Student: The target is the CBM2 domain of Exoglucanase A from Cellulomonas fimi: QAATSGGCTVKYSASSWNTGFTGTVEVKNNGTAALNGWTLGFSFADGQKVSQGWSAEWSQSGTAVTAKNAPWNGTLAAGSSVSIGFNGTHNGTNTAPTAFTLNGVACTLG

The starting antibody Fv, numbered sequentially along each chain, is: VH: QVQLVQSGAEVKKPGASVKVSCKASGYTFTDYFMHWVRQAPGQGLEWMGRINSERGTTKYAPRLQDRVTMTRDTSTSTVYMELSSLRSEDTAVYYCAREKFYSESGLDVWGQGTTVTVSS VL: DVVMTQSPLSLPVTLGQPASISCKSSQSLLNGFGNLLLNWFQQRPGQSPRRLIYKASDRDSGVPDRFSGSGSGTDFTLKISRVEAEDVGVYYCMQAFSSSLTFGQGTRLEIK

Modelled complex:
């Protein structure tokens, strides 16, 4: 069970303005089995804050952000993707996260 | 009571530099940007740049970036704006104004202004 | 840079009458949260600018309710329902969408 062969791919993008942004995240299950329940994890480097999010249960502690599946999208089939998003704020610098985990397993950046 | 108190008026010759201070009180200094805006006599408002009071990072108007430097001292809650290679066109009132992080509310509190006169 | 254009640049008004000032931006100031990032300032003679309105329509604390702001996308209006003598001064719009702030040219309000 190689860590990279059963992995995930994350595409992250942000549309930014002065002190706010909208983030969009696409998570692909590259594994051979469906995930039943998933949690995406990542960290912000620049003090960004999640204010509202959709299509997942978003939470944040310090720099660490988690997005847990909503009640209706918890099954992520092999080879399939889910799109989630959030509104956030920043203090003038809005560097994209560089590392993502899905259920604790590192994803590649897409 | 929130206040931004600026240093006094300056008279300078062309080619000199000026450094204007803006001392903040009555709020958490490191939760804000400090902007500088100037107004030539009889003219409108021109944005010069901003400094993140917490991190010290800056963004300057492209027309001034070669001549303006902004710094801050968190221990005294003071921001400084230095403009070098002064020209007669730099004669203006210089204002500091704050913007709260994360608020999307723009500039809410302004200093009283500092008159800088550049003449030969 | 976002260009802000005000009209009129000079606005003589009779005391007690309404006044209206237009501000147009070269791009939409609507952010992803649904907010319009436009400030209005008043500068009385000899004074620093004072914020009246933020987010296009939200009145700042202590600003009389005769001042109101409205707008959509690129077109914004400041209204004074009944002009008083203390309202004399120059009014500026400013976009706060970009981190590089820009102002309109100003509208001088005078009592005729």
């Amino acid at each position: 069970q190689a860590a990279t062969s059963g992995g995930c791919t994350v595409k992250y993008s942000a549309s930014s303005w002065n002190t706010g942004f909208t983030g969009t995240v696409e998570v692909k299950n590259n594994g051979t089995a469906a995930l039943n329940g998933w949690t995406l994890g990542f960290s912000f480097a620049d003090g960004q804050k999640v204010s509202q999010g959709w299509s997942a249960e978003w939470s944040q502690s310090g720099t660490a952000v988690t997005a847990k599946n909503a009640p209706w999208n918890g099954t992520l089939a092999a080879g399939s993707s889910v799109s989630i998003g959030f509104n956030g704020t920043h203090n003038g610098t809005n560097t994209a996260p560089t590392a993502f985990t899905l259920n604790g397993v590192a994803c590649t950046l897409g | 009571q929130v206040q931004l108190v600026q240093s006094g008026a300056e008279v300078k010759k062309p080619g000199a530099s000026v450094k204007v201070s803006c001392k903040a009180s009555g709020y958490t200094f490191t939760d804000y940007f400090m902007h500088w805006v100037r107004q030539a006599p009889g003219q409108g408002l021109e944005w010069m740049g901003r400094i993140n009071s917490e991190r010290g990072t800056t963004k300057y108007a492209p027309r001034l970036q070669d001549r303006v430097t902004m710094t801050r001292d968190t221990s005294t809650s003071t921001v400084y704006m230095e403009l070098s290679s002064l020209r007669s066109e730099d004669t203006a009132v210089y204002y500091c104004a704050r913007e709260k992080f994360y608020s999307e509310s723009g500039l809410d509190v302004w200093g009283q202004g500092t008159t800088v006169t550049v003449s030969s | 840079d976002v260009v802000m254009t005000q009209s009129p640049l000079s606005l003589p008004v009779t005391l007690g009458q309404p006044a209206s000032i237009s501000c147009k931006s070269s791009q939409s100031l609507l952010n992803g949260f649904g907010n319009l990032l436009l400030n209005w300032f008043q500068q009385r003679p000899g004074q620093s600018p004072r914020r009246l309105i933020y987010k296009a329509s939200d009145r700042d604390s202590g600003v009389p309710d005769r001042f109101s702001g409205s707008g959509s996308g690129t077109d914004f209006t400041l209204k004074i329902s009944r002009v008083e003598a203390e309202d004399v001064g120059v009014y500026y719009c400013m976009q706060a969408f970009s981190s590089s702030l820009t102002f309109g040219q100003g509208t001088r309000l005078e009592i005729k």

Tutor: Every structure and binding effect here is predicted, and none is measured.

Student: The first step changes VH glutamate 104 to aspartate in CDR-H3, where the glutamate hydrogen-bonds to target Trp17. Could this cost the binder some of its grip?

Tutor: No, the predicted grip tightens slightly. Aspartate only grazes Trp17, and VH Phe101 loses its contact with target Asn91, so the contacts don't explain the gain. This becomes the template, the best design so far, on which the next mutation is made.

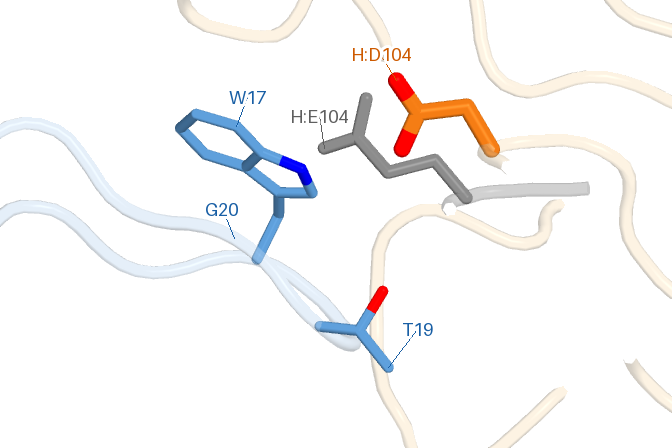
VH glutamate 104 to aspartate near target Trp17, Thr19 and Gly20, with the old side chain gray, the new one orange and the target blue. The close-ups each come from a single predicted structure, whose polar contacts are dashed; the text follows the consensus of the predictions, so the two can differ.

Student: Next comes VH aspartate 104 to isoleucine, at that light contact with Trp17. Should it be avoided?

Tutor: Yes, predicted binding drops sharply, and the template stays. No reliable binding arrangement emerges. Both acids work here, which suggests a need for a polar or charged group.

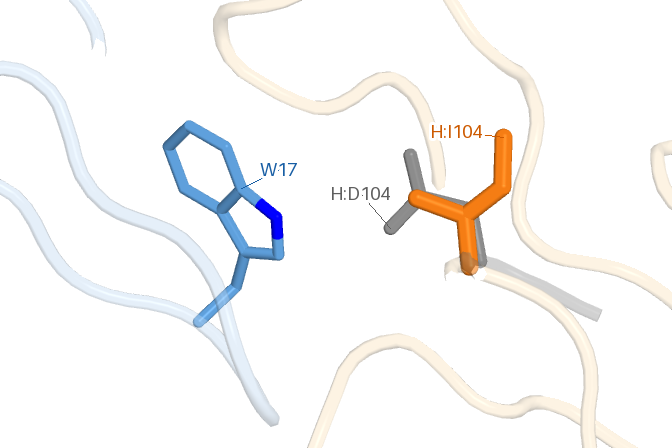
VH aspartate 104 to isoleucine beside target Trp17.

Student: What does VL aspartate 60 to alanine do? This CDR-L2 residue has no lasting target contact.

Tutor: Nothing notable; computed binding holds steady. Alanine makes no lasting contact either. Elsewhere, VH Arg55 gains a salt bridge to target Asp46 and VH Phe101 meets target Asn91 again, without a net benefit. The mutation is left out.

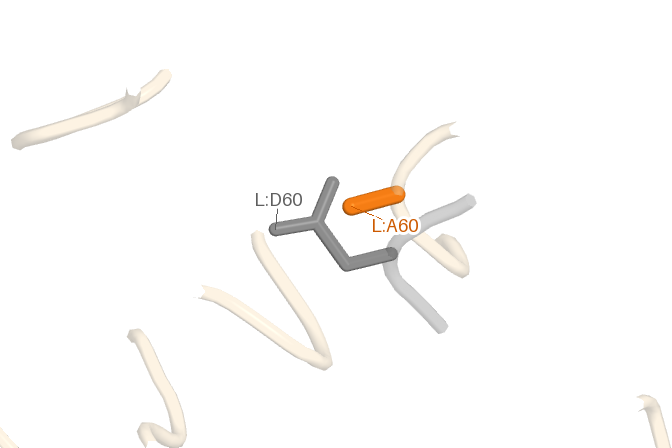
VL aspartate 60 to alanine, with no target residue close enough to draw.

Student: Now VH glutamate 99 to asparagine in CDR-H3 comes with VL phenylalanine 97 to tyrosine in CDR-L3. The glutamate hydrogen-bonds to target Asn18, while the phenylalanine lies against target Trp17 and bonds backbone to backbone with Asn18. Does binding go down?

Tutor: No, it is predicted to go up, and both mutations join the template. Tyrosine keeps both contacts, while asparagine has no steady one. VH Phe101 gains contact with target Asn91, and VH Tyr102 with target Lys49 and the Gly47 backbone. VH Phe33, Arg50 and Asn52 lose contacts with target Thr19, Asn18 and Asn91, respectively. CDR-H3 may sit better, but neither mutation can be credited alone.

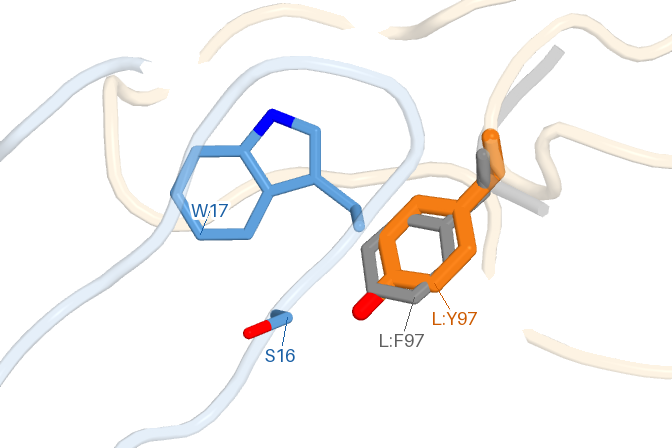
VL phenylalanine 97 to tyrosine near target Ser16 and Trp17.

Student: Another pair is VH phenylalanine 101 to tyrosine and VH aspartate 104 to phenylalanine. In this template, Phe101 rests on target Asn91, and Asp104 hydrogen-bonds to target Trp17 and Thr19. Could the pair loosen the grip?

Tutor: Yes, the modelled grip loosens greatly, with no dependable placement on the target. Losing the aspartate's hydrogen bonds is a plausible cause, consistent with the isoleucine result, though the tyrosine may contribute. Neither is kept.

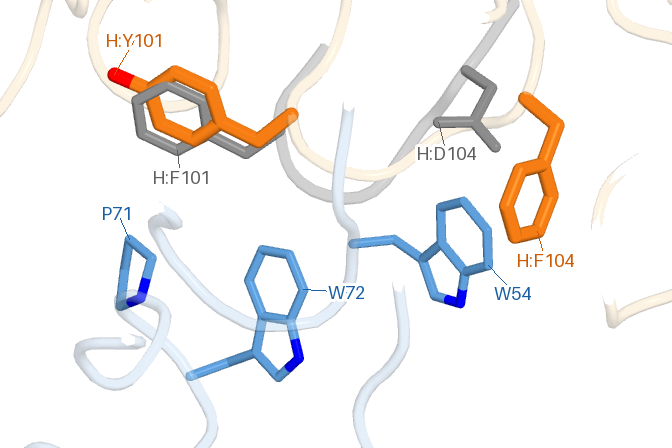
VH phenylalanine 101 to tyrosine and aspartate 104 to phenylalanine near target Trp54, Pro71 and Trp72, with the old binder overlaid on the new pose.

Student: In CDR-L1, VL Phe33 lies against target Trp17, Asn87, Gly88 and Thr89. Should phenylalanine 33 to isoleucine be avoided?

Tutor: Yes, expected binding falls steeply, so phenylalanine stays. The complex becomes uncertain. A flat ring probably covers this patch in a way that a smaller, branched side chain cannot.

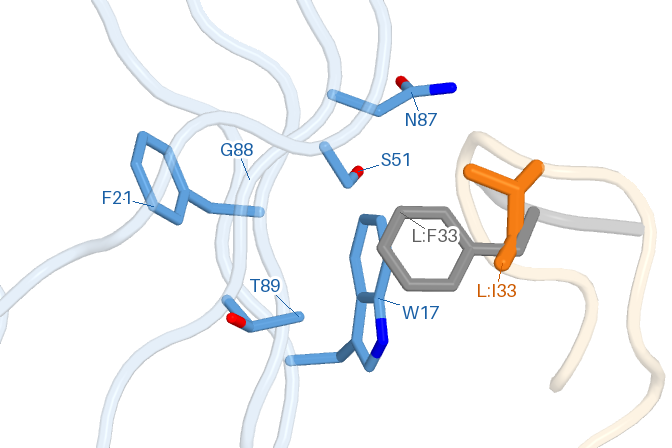
VL phenylalanine 33 to isoleucine near target Trp17, Asn87, Gly88 and Thr89.

Student: In the same loop, VL Asn31 sits against target Trp17. What does asparagine 31 to tryptophan do?

Tutor: It greatly weakens predicted binding and is discarded. There is no trustworthy structure to inspect, but tryptophan may be too bulky for the space.

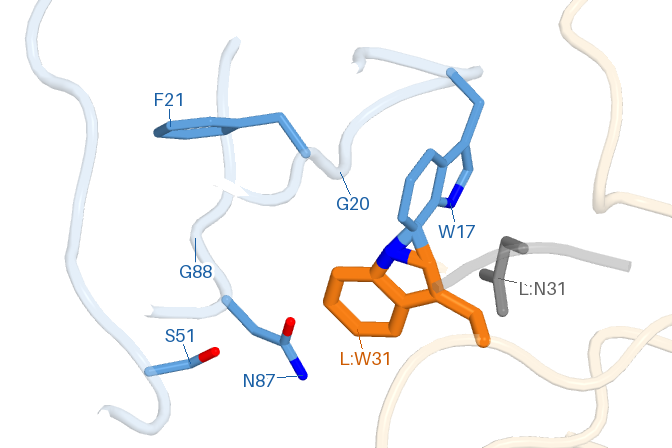
VL asparagine 31 to tryptophan near target Trp17, Phe21 and Asn87.

Student: And after VL asparagine 31 to phenylalanine, at that same Trp17 contact, does binding go down?

Tutor: Yes, it goes far down in the prediction, again without a convincing fit. Two different rings fail, suggesting that this position needs something small or polar. The template keeps asparagine.

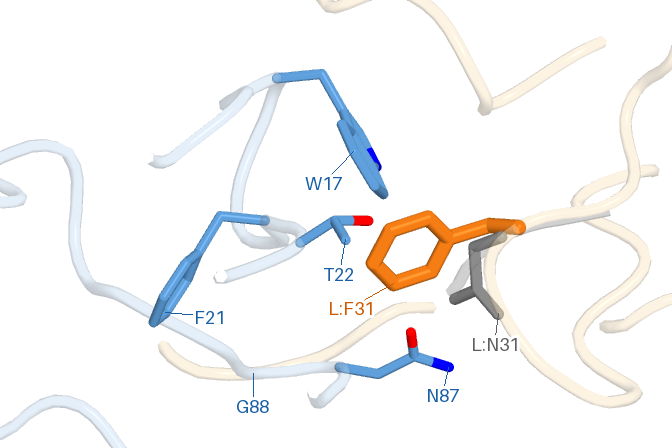
VL asparagine 31 to phenylalanine near target Trp17, Phe21 and Asn87, with the old binder overlaid on the new pose.

Student: In CDR-L3, the backbone of VL Ala96 hydrogen-bonds to target Asn18. Could alanine 96 to aspartate cost some grip?

Tutor: No, the computed grip tightens, and aspartate enters the template. The backbone bond persists. VH Arg50 and Asn52 regain their bonds to target Asn18 and Asn91, and VH Phe33 gains contact with target Gly92. Meanwhile, VH Tyr102 loses hydrogen bonds to Asn91, and VH Asp104 loses one to the target's Thr19 backbone. The benefit may come indirectly, from a shift in how the chains sit.

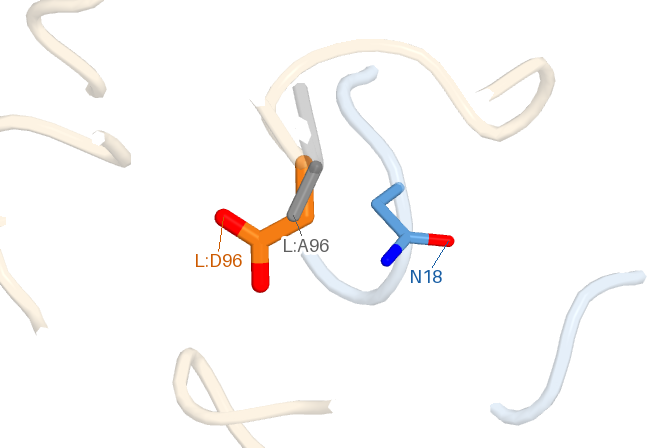
VL alanine 96 to aspartate beside target Asn18.

Student: VL Leu101, also in CDR-L3, makes no consistent target contact. Should leucine 101 to phenylalanine be avoided?

Tutor: No, it boosts predicted binding and is carried forward. The ring reaches target Asn18, probably filling space that leucine leaves open.

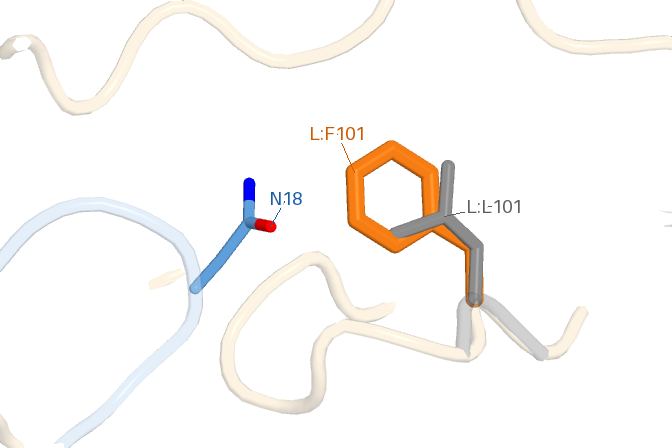
VL leucine 101 to phenylalanine beside target Asn18.

Student: VL Phe33 now touches target Ser51 and Gln52 as well as Trp17, Asn87, Gly88 and Thr89. What does phenylalanine 33 to lysine do?

Tutor: It weakens modelled binding severely, leaving no credible bound arrangement, and the template stands. Like isoleucine, lysine lacks the broad aromatic face that this patch seems to need.

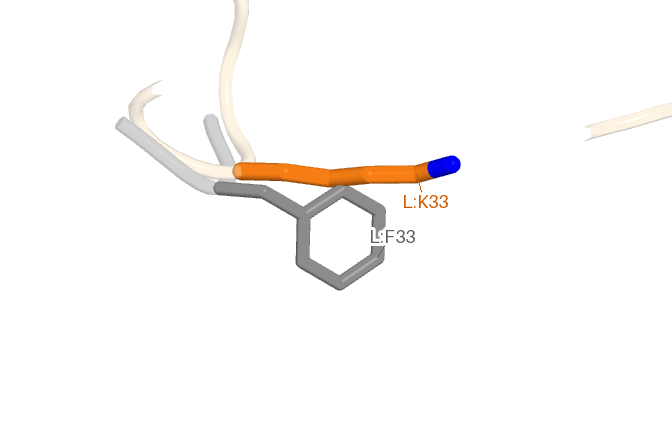
VL phenylalanine 33 to lysine, with the old binder overlaid on the new pose and no target residue close enough to draw.

Student: VH Leu107 in CDR-H3 has no stable target contact. After leucine 107 to isoleucine, does binding fall?

Tutor: No, it is predicted to rise slightly, so the template takes isoleucine. This residue makes no stable contact either, and the contacts leave the gain unexplained.

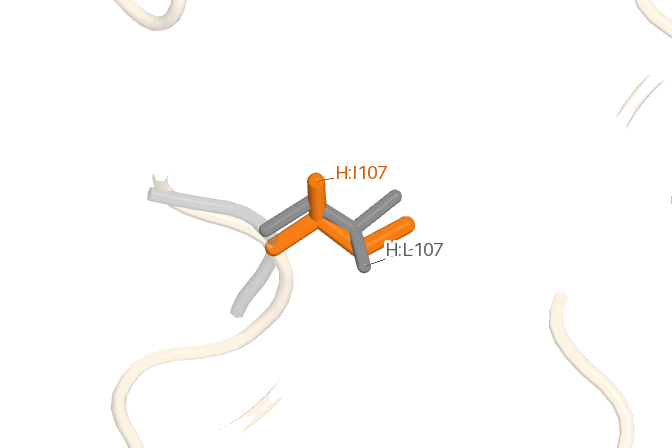
VH leucine 107 to isoleucine, with no target residue close enough to draw.

Student: VL Ser99 in CDR-L3 just brushes target Asn18. Could serine 99 to aspartate loosen the grip?

Tutor: No, the expected grip stays about as before. Aspartate also only skims Asn18, so the charge probably has little to act on. Serine stays.

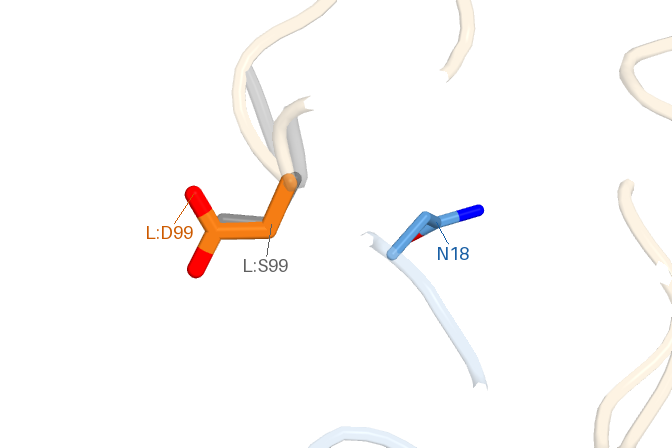
VL serine 99 to aspartate beside target Asn18.

Student: VH Tyr102 in CDR-H3 lies against target Lys49, Thr89, His90 and Asn91, and hydrogen-bonds to the backbones of Gly47 and His90. Should tyrosine 102 to glutamate be avoided?

Tutor: Yes, predicted binding drops, so tyrosine remains. Glutamate forms a salt bridge with Lys49 and still touches Thr89, but gives up the rest. VH Ser103 also loses its backbone bond to target Thr19, and VL Phe33 its contact with target Gly88. A charge pair apparently cannot replace the tyrosine's broad fit.

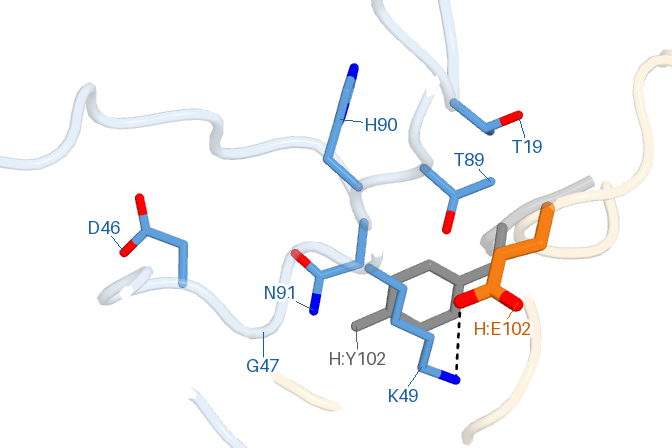
VH tyrosine 102 to glutamate near target Gly47, Lys49, Thr89, His90 and Asn91.

Student: Which design is best overall?

Tutor: The current template, predicted to bind far better than the start. It carries Asn99, Asp104 and Ile107 in VH, and Asp96, Tyr97 and Phe101 in VL: VH: QVQLVQSGAEVKKPGASVKVSCKASGYTFTDYFMHWVRQAPGQGLEWMGRINSERGTTKYAPRLQDRVTMTRDTSTSTVYMELSSLRSEDTAVYYCARNKFYSDSGIDVWGQGTTVTVSS VL: DVVMTQSPLSLPVTLGQPASISCKSSQSLLNGFGNLLLNWFQQRPGQSPRRLIYKASDRDSGVPDRFSGSGSGTDFTLKISRVEAEDVGVYYCMQDYSSSFTFGQGTRLEIK

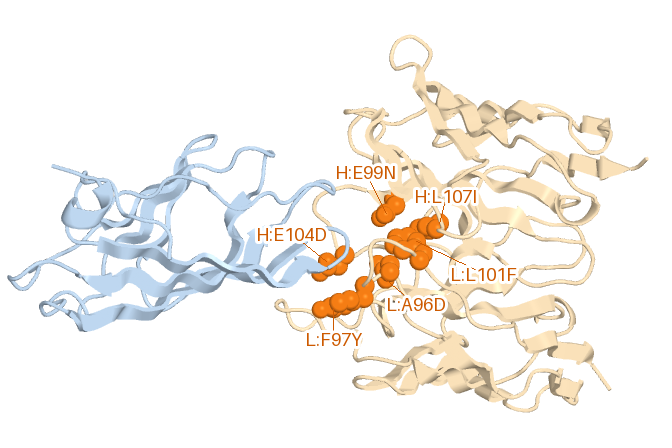
The final complex, with the target pale blue, the binder pale orange and the side chains that differ from the start as orange spheres.

Student: What does this target want from a binder?

Tutor: The predictions favor aromatic rings on two patches: VL Phe33 across target Trp17 and Asn87 to Thr89, and VH Tyr102 across target Lys49 and Thr89 to Asn91. Around Trp17, they also favor a compact VL Asn31 and an acidic, hydrogen-bonding VH Asp104, alongside the ring of VL Tyr97.

Target Asn18 is held by the ring of VL Phe101 and by hydrogen bonds from the VL Tyr97 backbone, VH Arg50 and, in the final model, VH Asn99. Aspartate at VL 96 seems to help indirectly.

The predictions argue against hydrophobic residues at VH 104, bulky rings at VL 31, and giving up the ring at VL 33 or VH 102, even when the latter gains a salt bridge in exchange.